# Side-chain swaps in a minibinder against a DUF4143 protein

The target is a bacterial DUF4143 domain-containing protein, possibly a single domain of it.

Target sequence: MSKETISQYIQLLEKSFVIFRLPPFSRNLRNELSKLRKIYFIDLGIRNALIKNFNPLNLRTDVEAPWENFLIIERMKNNMTGDRYVNSYFWRTHQQQELDYLEEADGRLIAYEFKWRSGTWRPPKAFSAAYPGSSSALIHQENYFEFLELYD

Starting minibinder: DEPIPFVQKYDKDVGLNIVIGTFTDKKGNKWTLILIFYFGKGADKIVKAVKKLLKKYGERVIVVVVFFSFDQAYEFLKKLNHERVEVRWADDN

Structure prediction before any mutation:
Amino acid sequence: MSKETISQYIQLLEKSFVIFRLPPFSRNLRNELSKLRKIYFIDLGIRNALIKNFNPLNLRTDVEAPWENFLIIERMKNNMTGDRYVNSYFWRTHQQQELDYLEEADGRLIAYEFKWRSGTWRPPKAFSAAYPGSSSALIHQENYFEFLELYD
Amino acid sequence: DEPIPFVQKYDKDVGLNIVIGTFTDKKGNKWTLILIFYFGKGADKIVKAVKKLLKKYGERVIVVVVFFSFDQAYEFLKKLNHERVEVRWADDN
Repeated sequence: MSKETISQYIQLLEKSFVIFRLPPFSRNLRNELSKLRKIYFIDLGIRNALIKNFNPLNLRTDVEAPWENFLIIERMKNNMTGDRYVNSYFWRTHQQQELDYLEEADGRLIAYEFKWRSGTWRPPKAFSAAYPGSSSALIHQENYFEFLELYD
Repeated sequence: DEPIPFVQKYDKDVGLNIVIGTFTDKKGNKWTLILIFYFGKGADKIVKAVKKLLKKYGERVIVVVVFFSFDQAYEFLKKLNHERVEVRWADDN
């Protein structure tokens, strides 16, 4: 498939569903993982409508996925508005280790986890060992104002 | 500039609702773009369905599958890695 055809298709998806894509973080991906992209919806109403339309029997009340989507989308909007040069990624390994969201800027790497409730979290040891200068944070209902750079 | 109109339909051959549209590449070739939001269990059924769609729509089809689980998306790719099939995942936990 030509690069031009792929670019046209990506444009159509982005315009039709108003989504962001996150690539995987790692220069050493030589497998199926390099082909995966995580998506977030700019409008949570579109996400909810798609779930209701294509999974009408879903009886779960799940606040974690919409919470993560909201935080990431608002963070990315703020990064663009603030004229910050930030690269954004997800991180996964073959050993099922995972990080929800990574930012890379100015030689700094920051790992984020998103939860509805407060608590404790640390990144996987494999990540910390590979990137010892990195920092990490858990974002939740009690501290998200700082992450989104809101007043108060 | 303007988004191509997509139509949702139920495809009886694969037993799934699909979102389908067409676009024309820069060389004038007409392509079919199929998008599937998959909420089913496992990956075996969606692998079979995508293979059927590739046969049904011929050489100028692109199939995009969106999973709501990283593990399902990864399992799918291990079973079907095709140049005209794209895989996306969204968090559902």

All structures and effects on binding here are computed predictions, not measurements.

## Step 1: R88L

Should we prioritize the swap R88L when choosing which binders to make?

Prediction: yes, binding rises greatly. On the binder's fifth strand, R88 hydrogen-bonds to target Y9 but sits near another positive charge, target R21. Leucine keeps the packing against target R37 and I39, while binder E86 takes over the bond to Y9 and forms a salt bridge with R21. Trading repulsion for attraction probably explains the gain. This becomes the baseline, the best design so far.

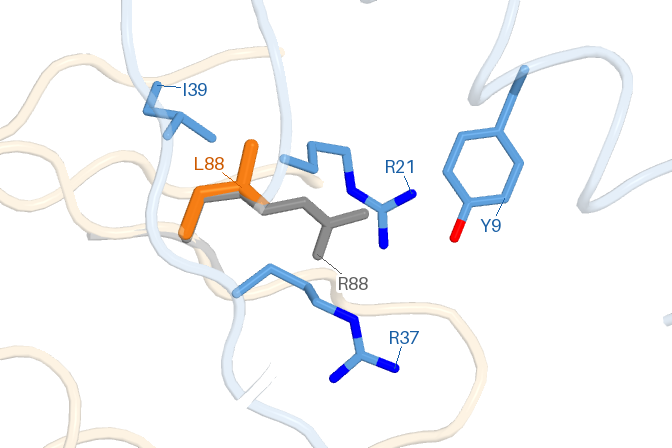
R88L beside target Y9, R21, R37 and I39, with the old side chain gray, the new one orange and target residues blue. Each close-up shows one of several predicted models, with close polar atoms joined by dashes; the text follows the consensus of the predictions, so the two can differ.

## Step 2: D1Q+V19L

Does D1Q+V19L enhance binding to the target?

Prediction: yes, it enhances binding. On the second strand, V19 touches target F54, and the longer leucine also reaches F17, a good hydrophobic match. Q1 makes a backbone hydrogen bond to target K15. Either swap could be responsible, and both join the baseline.

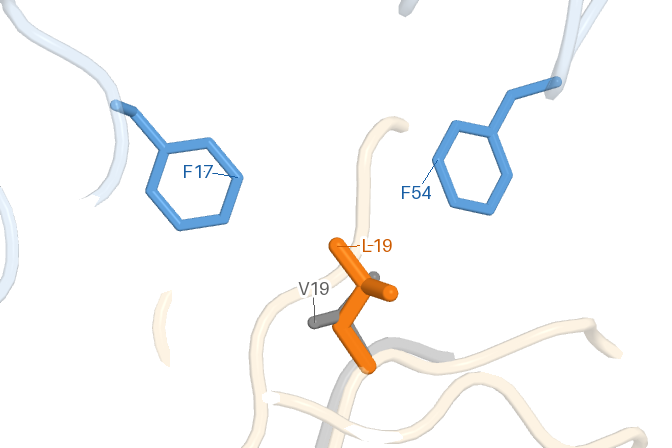
V19L with target F17 and F54.

## Step 3: L19Y+F70L

What is the net effect of altering the baseline with L19Y+F70L?

Prediction: a net loss in binding. Y19 adds a contact with target L50. In the binder's second helix, F70 lies against target L33, L36 and R92, but leucine keeps only R92. We cannot tell which swap costs more, and neither is kept.

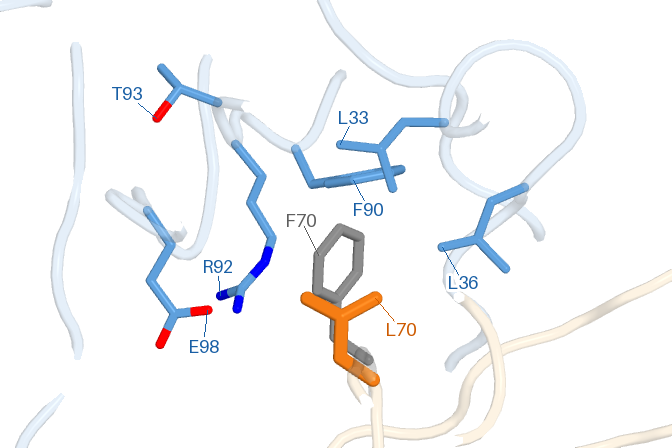
F70L with target L33, L36, F90 and R92.

## Step 4: R84E+L88K

Is R84E+L88K worth prioritizing?

Prediction: no, binding falls sharply. In the baseline, loop residue R84 touches target M1, and L88 rests on target R37 and I39. The variant has no reliable placement, so we cannot read its contacts. Returning a positive charge near target R21 is a plausible cause, though R84E may contribute.

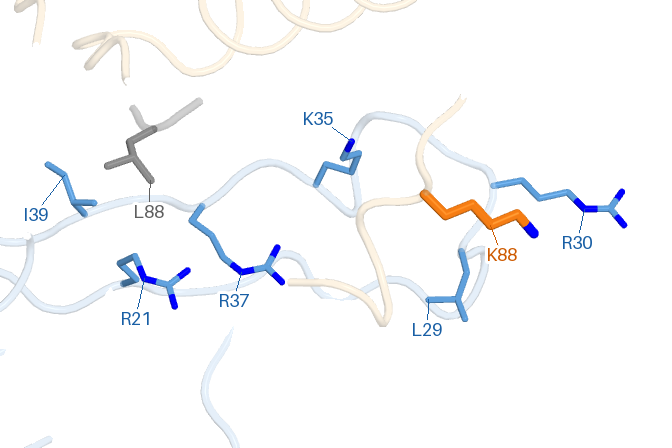
L88K, laid onto the earlier design's pose, near target R21, R37 and I39.

## Step 5: F70N+D92E

Does the F70N+D92E variant improve binding?

Prediction: no, it reduces binding. N70 hydrogen-bonds to target R92 but gives up the hydrophobic contacts with L33 and L36. Near the binder's end, E92 loses the salt bridge D92 makes with target R92 and only grazes A65. The new polar contacts apparently do not compensate, and the baseline stands.

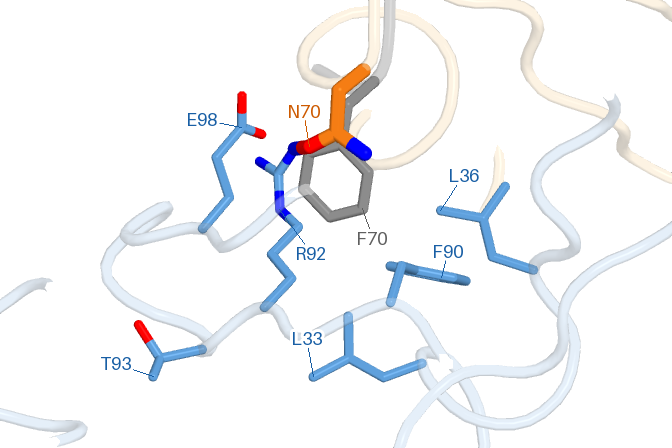
F70N with target L33, L36, F90 and R92.

## Step 6: E2I+P3Q+F70L+L88K

How does binding change overall with E2I+P3Q+F70L+L88K?

Prediction: a large net loss. The swaps replace side chains that graze target L12 (E2), touch S16 (P3), cover L33, L36 and R92 (F70), and meet R37 and I39 (L88). Again no dependable complex emerges. Sharing L88K with step 4 makes that swap a suspect without isolating it.

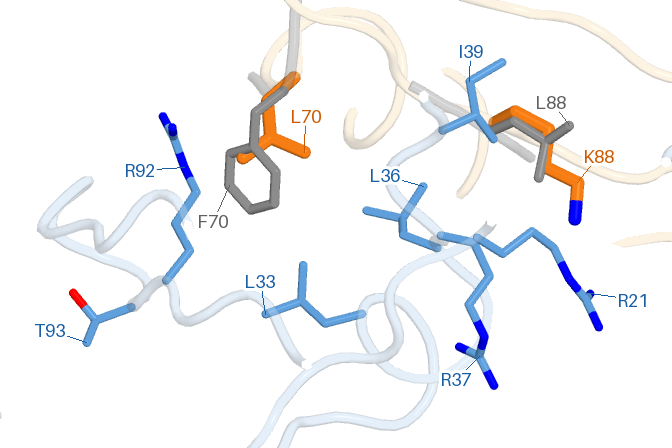
F70L and L88K with target R21, L33, L36, R37, I39 and R92.

## Step 7: W31F

Should W31F move up our list of binders to make?

Prediction: no particular reason, as binding is about the same. On the third strand, tryptophan touches target M1 and T5. Phenylalanine keeps only T5, while binder D25 gains a hydrogen bond to that residue. The smaller ring seems sufficient, but the baseline retains W31.

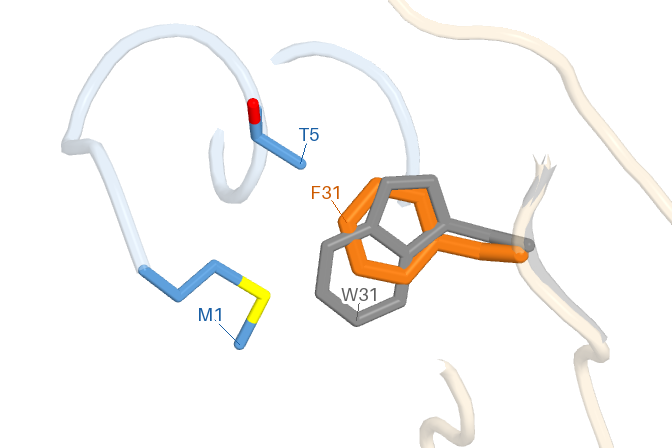
W31F with target M1 and T5.

## Step 8: V14I+A43V+W89F+N93T

Does V14I+A43V+W89F+N93T strengthen binding?

Prediction: yes, it strengthens binding. Loop positions 14 and 43 make no lasting target contact before or after, and T93 loses a hydrogen bond to target D62. F89 preserves the fifth strand's backbone pairing with target R37 and I39 and its packing on K38 and F90, trading a contact with R92 for one with R37. The smaller ring may fit better, but no swap is isolated. All four enter the baseline.

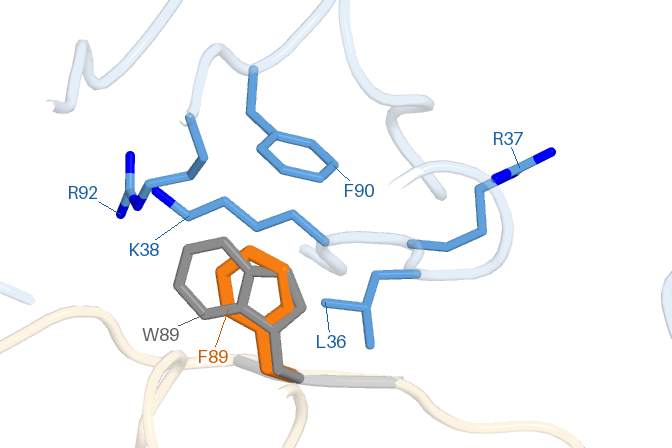
W89F with target R37, K38, F90 and R92.

## Step 9: L35F+F70L+E86H+L88N

What is the net result of introducing L35F+F70L+E86H+L88N?

Prediction: a net loss in binding. F35 adds target L13 to its F17 contact, and N88 hydrogen-bonds to target R21 but leaves R37. H86 keeps the bond to target Y9 without the salt bridge to R21, while L70 again loses target L33 and L36. Together the losses seem to outweigh the additions.

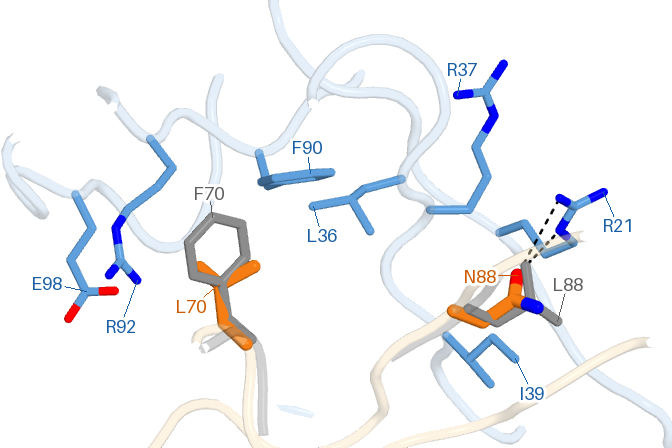
F70L and L88N with target R21, L36, R37, I39 and R92.

## Step 10: Q8L

Would we give Q8L priority?

Prediction: no, binding falls. On the binder's first strand, Q8 packs against target F54 and hydrogen-bonds to N53. Leucine preserves the packing but has no amide to make the bond. This lone swap suggests that the polar tip matters, even beside an aromatic ring.

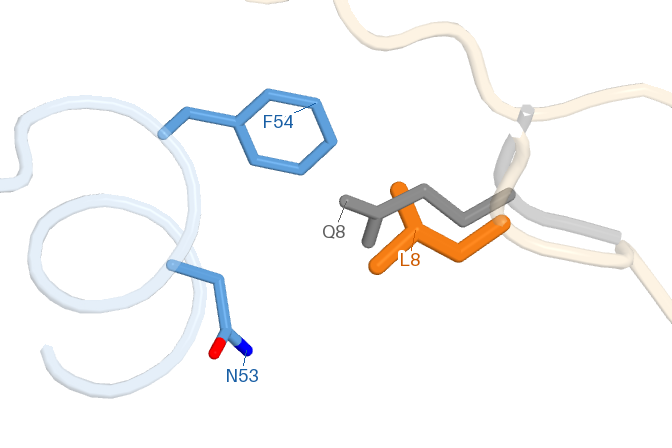
Q8L with target N53 and F54.

## Step 11: F37V

Is binding enhanced in the F37V variant?

Prediction: no, it is reduced. From the third strand, F37 spans target F17, L50 and F54. Valine reaches only the last two. It is still hydrophobic, but probably too small to fill this patch.

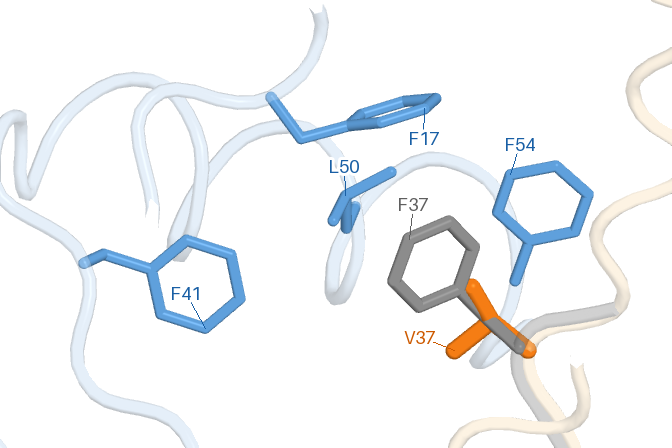
F37V with target F17, L50 and F54.

## Step 12: F39Y+L77W+E86L+D92L

On balance, what does F39Y+L77W+E86L+D92L do to binding?

Prediction: a large net loss. Y39 keeps its contacts with target I51, F54 and N55, as does W77 with E32, K35 and L36. L86 forfeits both the hydrogen bond to target Y9 and the salt bridge to R21. L92 trades its salt bridge with target R92 for contact with I51. Removing both acids is a likely cause, although the bulkier rings may also matter.

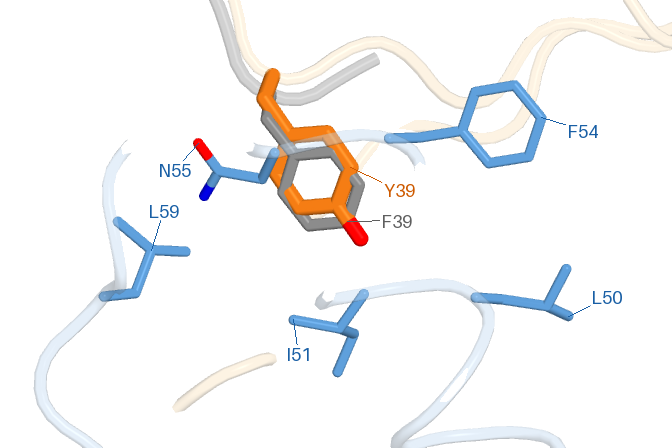
F39Y with target I51, F54 and N55.

## Step 13: D25H+F39H

Should we put D25H+F39H ahead of the baseline?

Prediction: no, binding falls. D25 only skims the target, whereas H25 hydrogen-bonds to target T5. In the loop after the third strand, H39 bonds to the backbone of target F54 but loses I51. A more polar ring may suit that hydrophobic spot poorly, though the swaps are not separated.

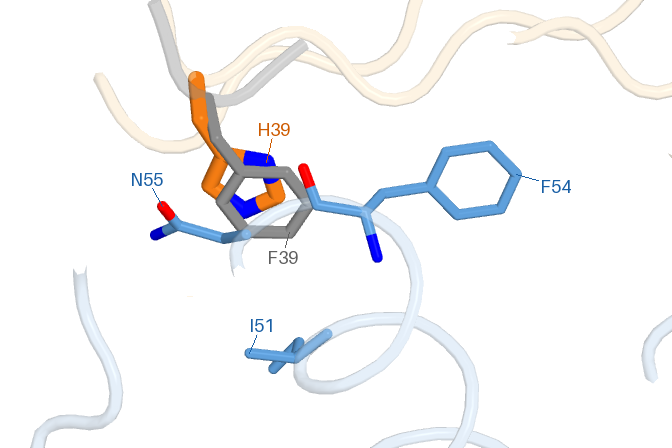
F39H with target I51, F54 and N55.

## Step 14: N81D+F89Y

Does N81D+F89Y make for tighter binding?

Prediction: no, binding weakens. Loop residue 81 exchanges a hydrogen bond to target K35 for a salt bridge, and Y89 retains every contact of F89. Binder L77 slips off K35, but the contacts do not clearly explain the decline.

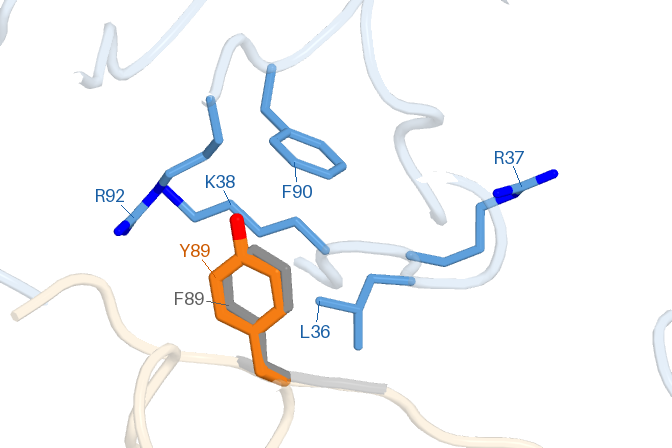
F89Y with target R37, K38, F90 and R92.

## Step 15: F37Y+F68V

What net effect does F37Y+F68V have?

Prediction: essentially none on binding. Y37 keeps target L50 and F54 but loses F17, and V68, in a loop, no longer reaches target I51. Valine at 37 also loses F17, so ring size may matter more than that particular contact. The baseline stays.

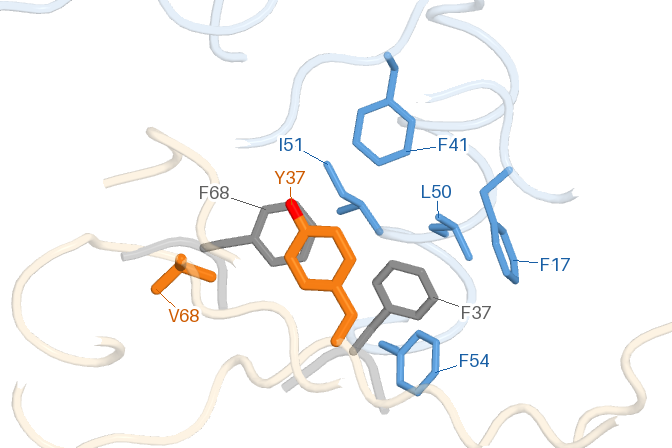
F37Y and F68V with target F17, L50, I51 and F54.

## Step 16: F70V+Y74V

Is there a case for prioritizing F70V+Y74V?

Prediction: not particularly, since binding is about unchanged. Both helix residues shrink: V70 keeps only target R92, and V74 keeps L33 while losing E32 and L36. Binder D71 gains a salt bridge to target R92, but it does so in steps 3, 5 and 9 too. The contacts leave this tolerance unexplained, so we cannot blame those earlier losses simply on removing F70. Neither swap is kept.

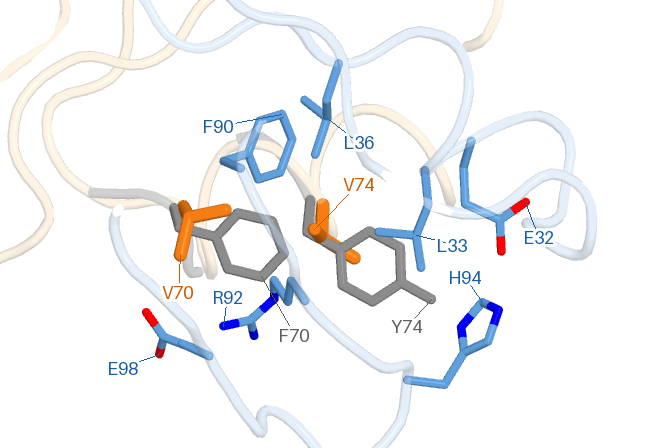
Y74V and F70V with target E32, L33, L36 and R92.

## Step 17: D91F

Does the D91F variant enhance binding?

Prediction: no, it reduces binding. In the binder's closing loop, D91 forms a salt bridge with target R47. Phenylalanine lies against target K38 and E68 instead, and binder D92 loses its bridge to target R92. These charged surroundings appear to suit an acid better than a nonpolar ring.

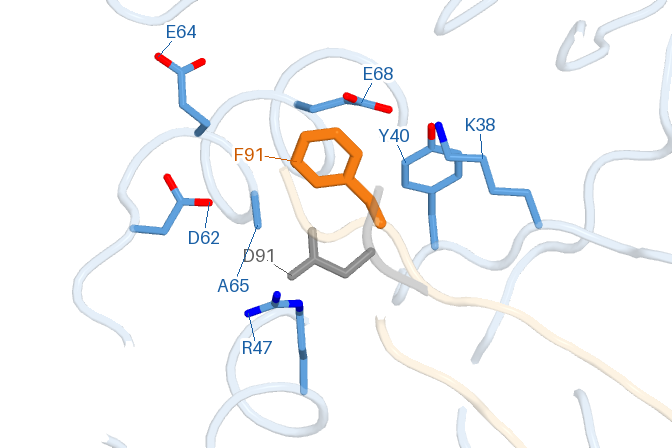
D91F with target K38, R47 and E68.

## What this target wants

The best design comes from step 8 and is predicted to bind far better than the start. It carries D1Q, V14I, V19L, A43V, R88L, W89F and N93T.

Final sequence: QEPIPFVQKYDKDIGLNILIGTFTDKKGNKWTLILIFYFGKGVDKIVKAVKKLLKKYGERVIVVVVFFSFDQAYEFLKKLNHERVEVLFADDT

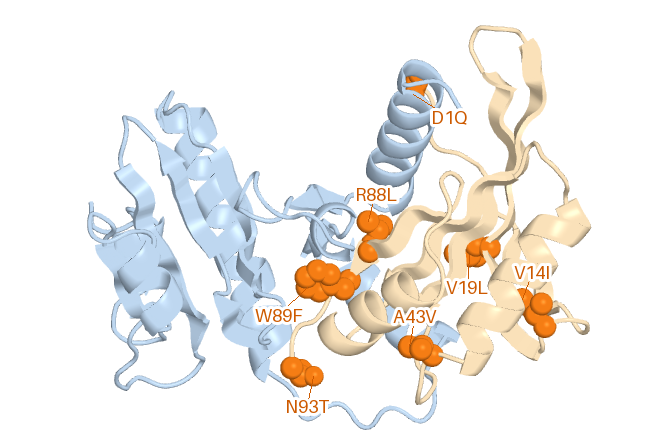
The final complex, with the target pale blue, the binder pale orange and side chains that differ from the start as orange spheres.

The predictions favor a binder strand whose residue 89, here phenylalanine, pairs its backbone with target R37 and I39. Beside it, they favor leucine at 88 and glutamate at 86, which serves target Y9 and R21. The clearest gain comes from removing the positive charge at 88, and both variants with lysine there fare very poorly.

Over target F17, L50, I51 and F54, the favored designs carry L19, a large ring at 37 and F39, with Q8 supplying a hydrogen bond to target N53. Aspartate is preferred at binder position 91, facing target R47, and more tentatively at 92, facing target R92. Binder position 31 tolerates a smaller ring, and 70 and 74 tolerate valines together.

The predictions argue against shrinking F37, replacing Q8 or D91 with hydrophobic side chains, and assuming that an extra hydrogen bond or salt bridge must help.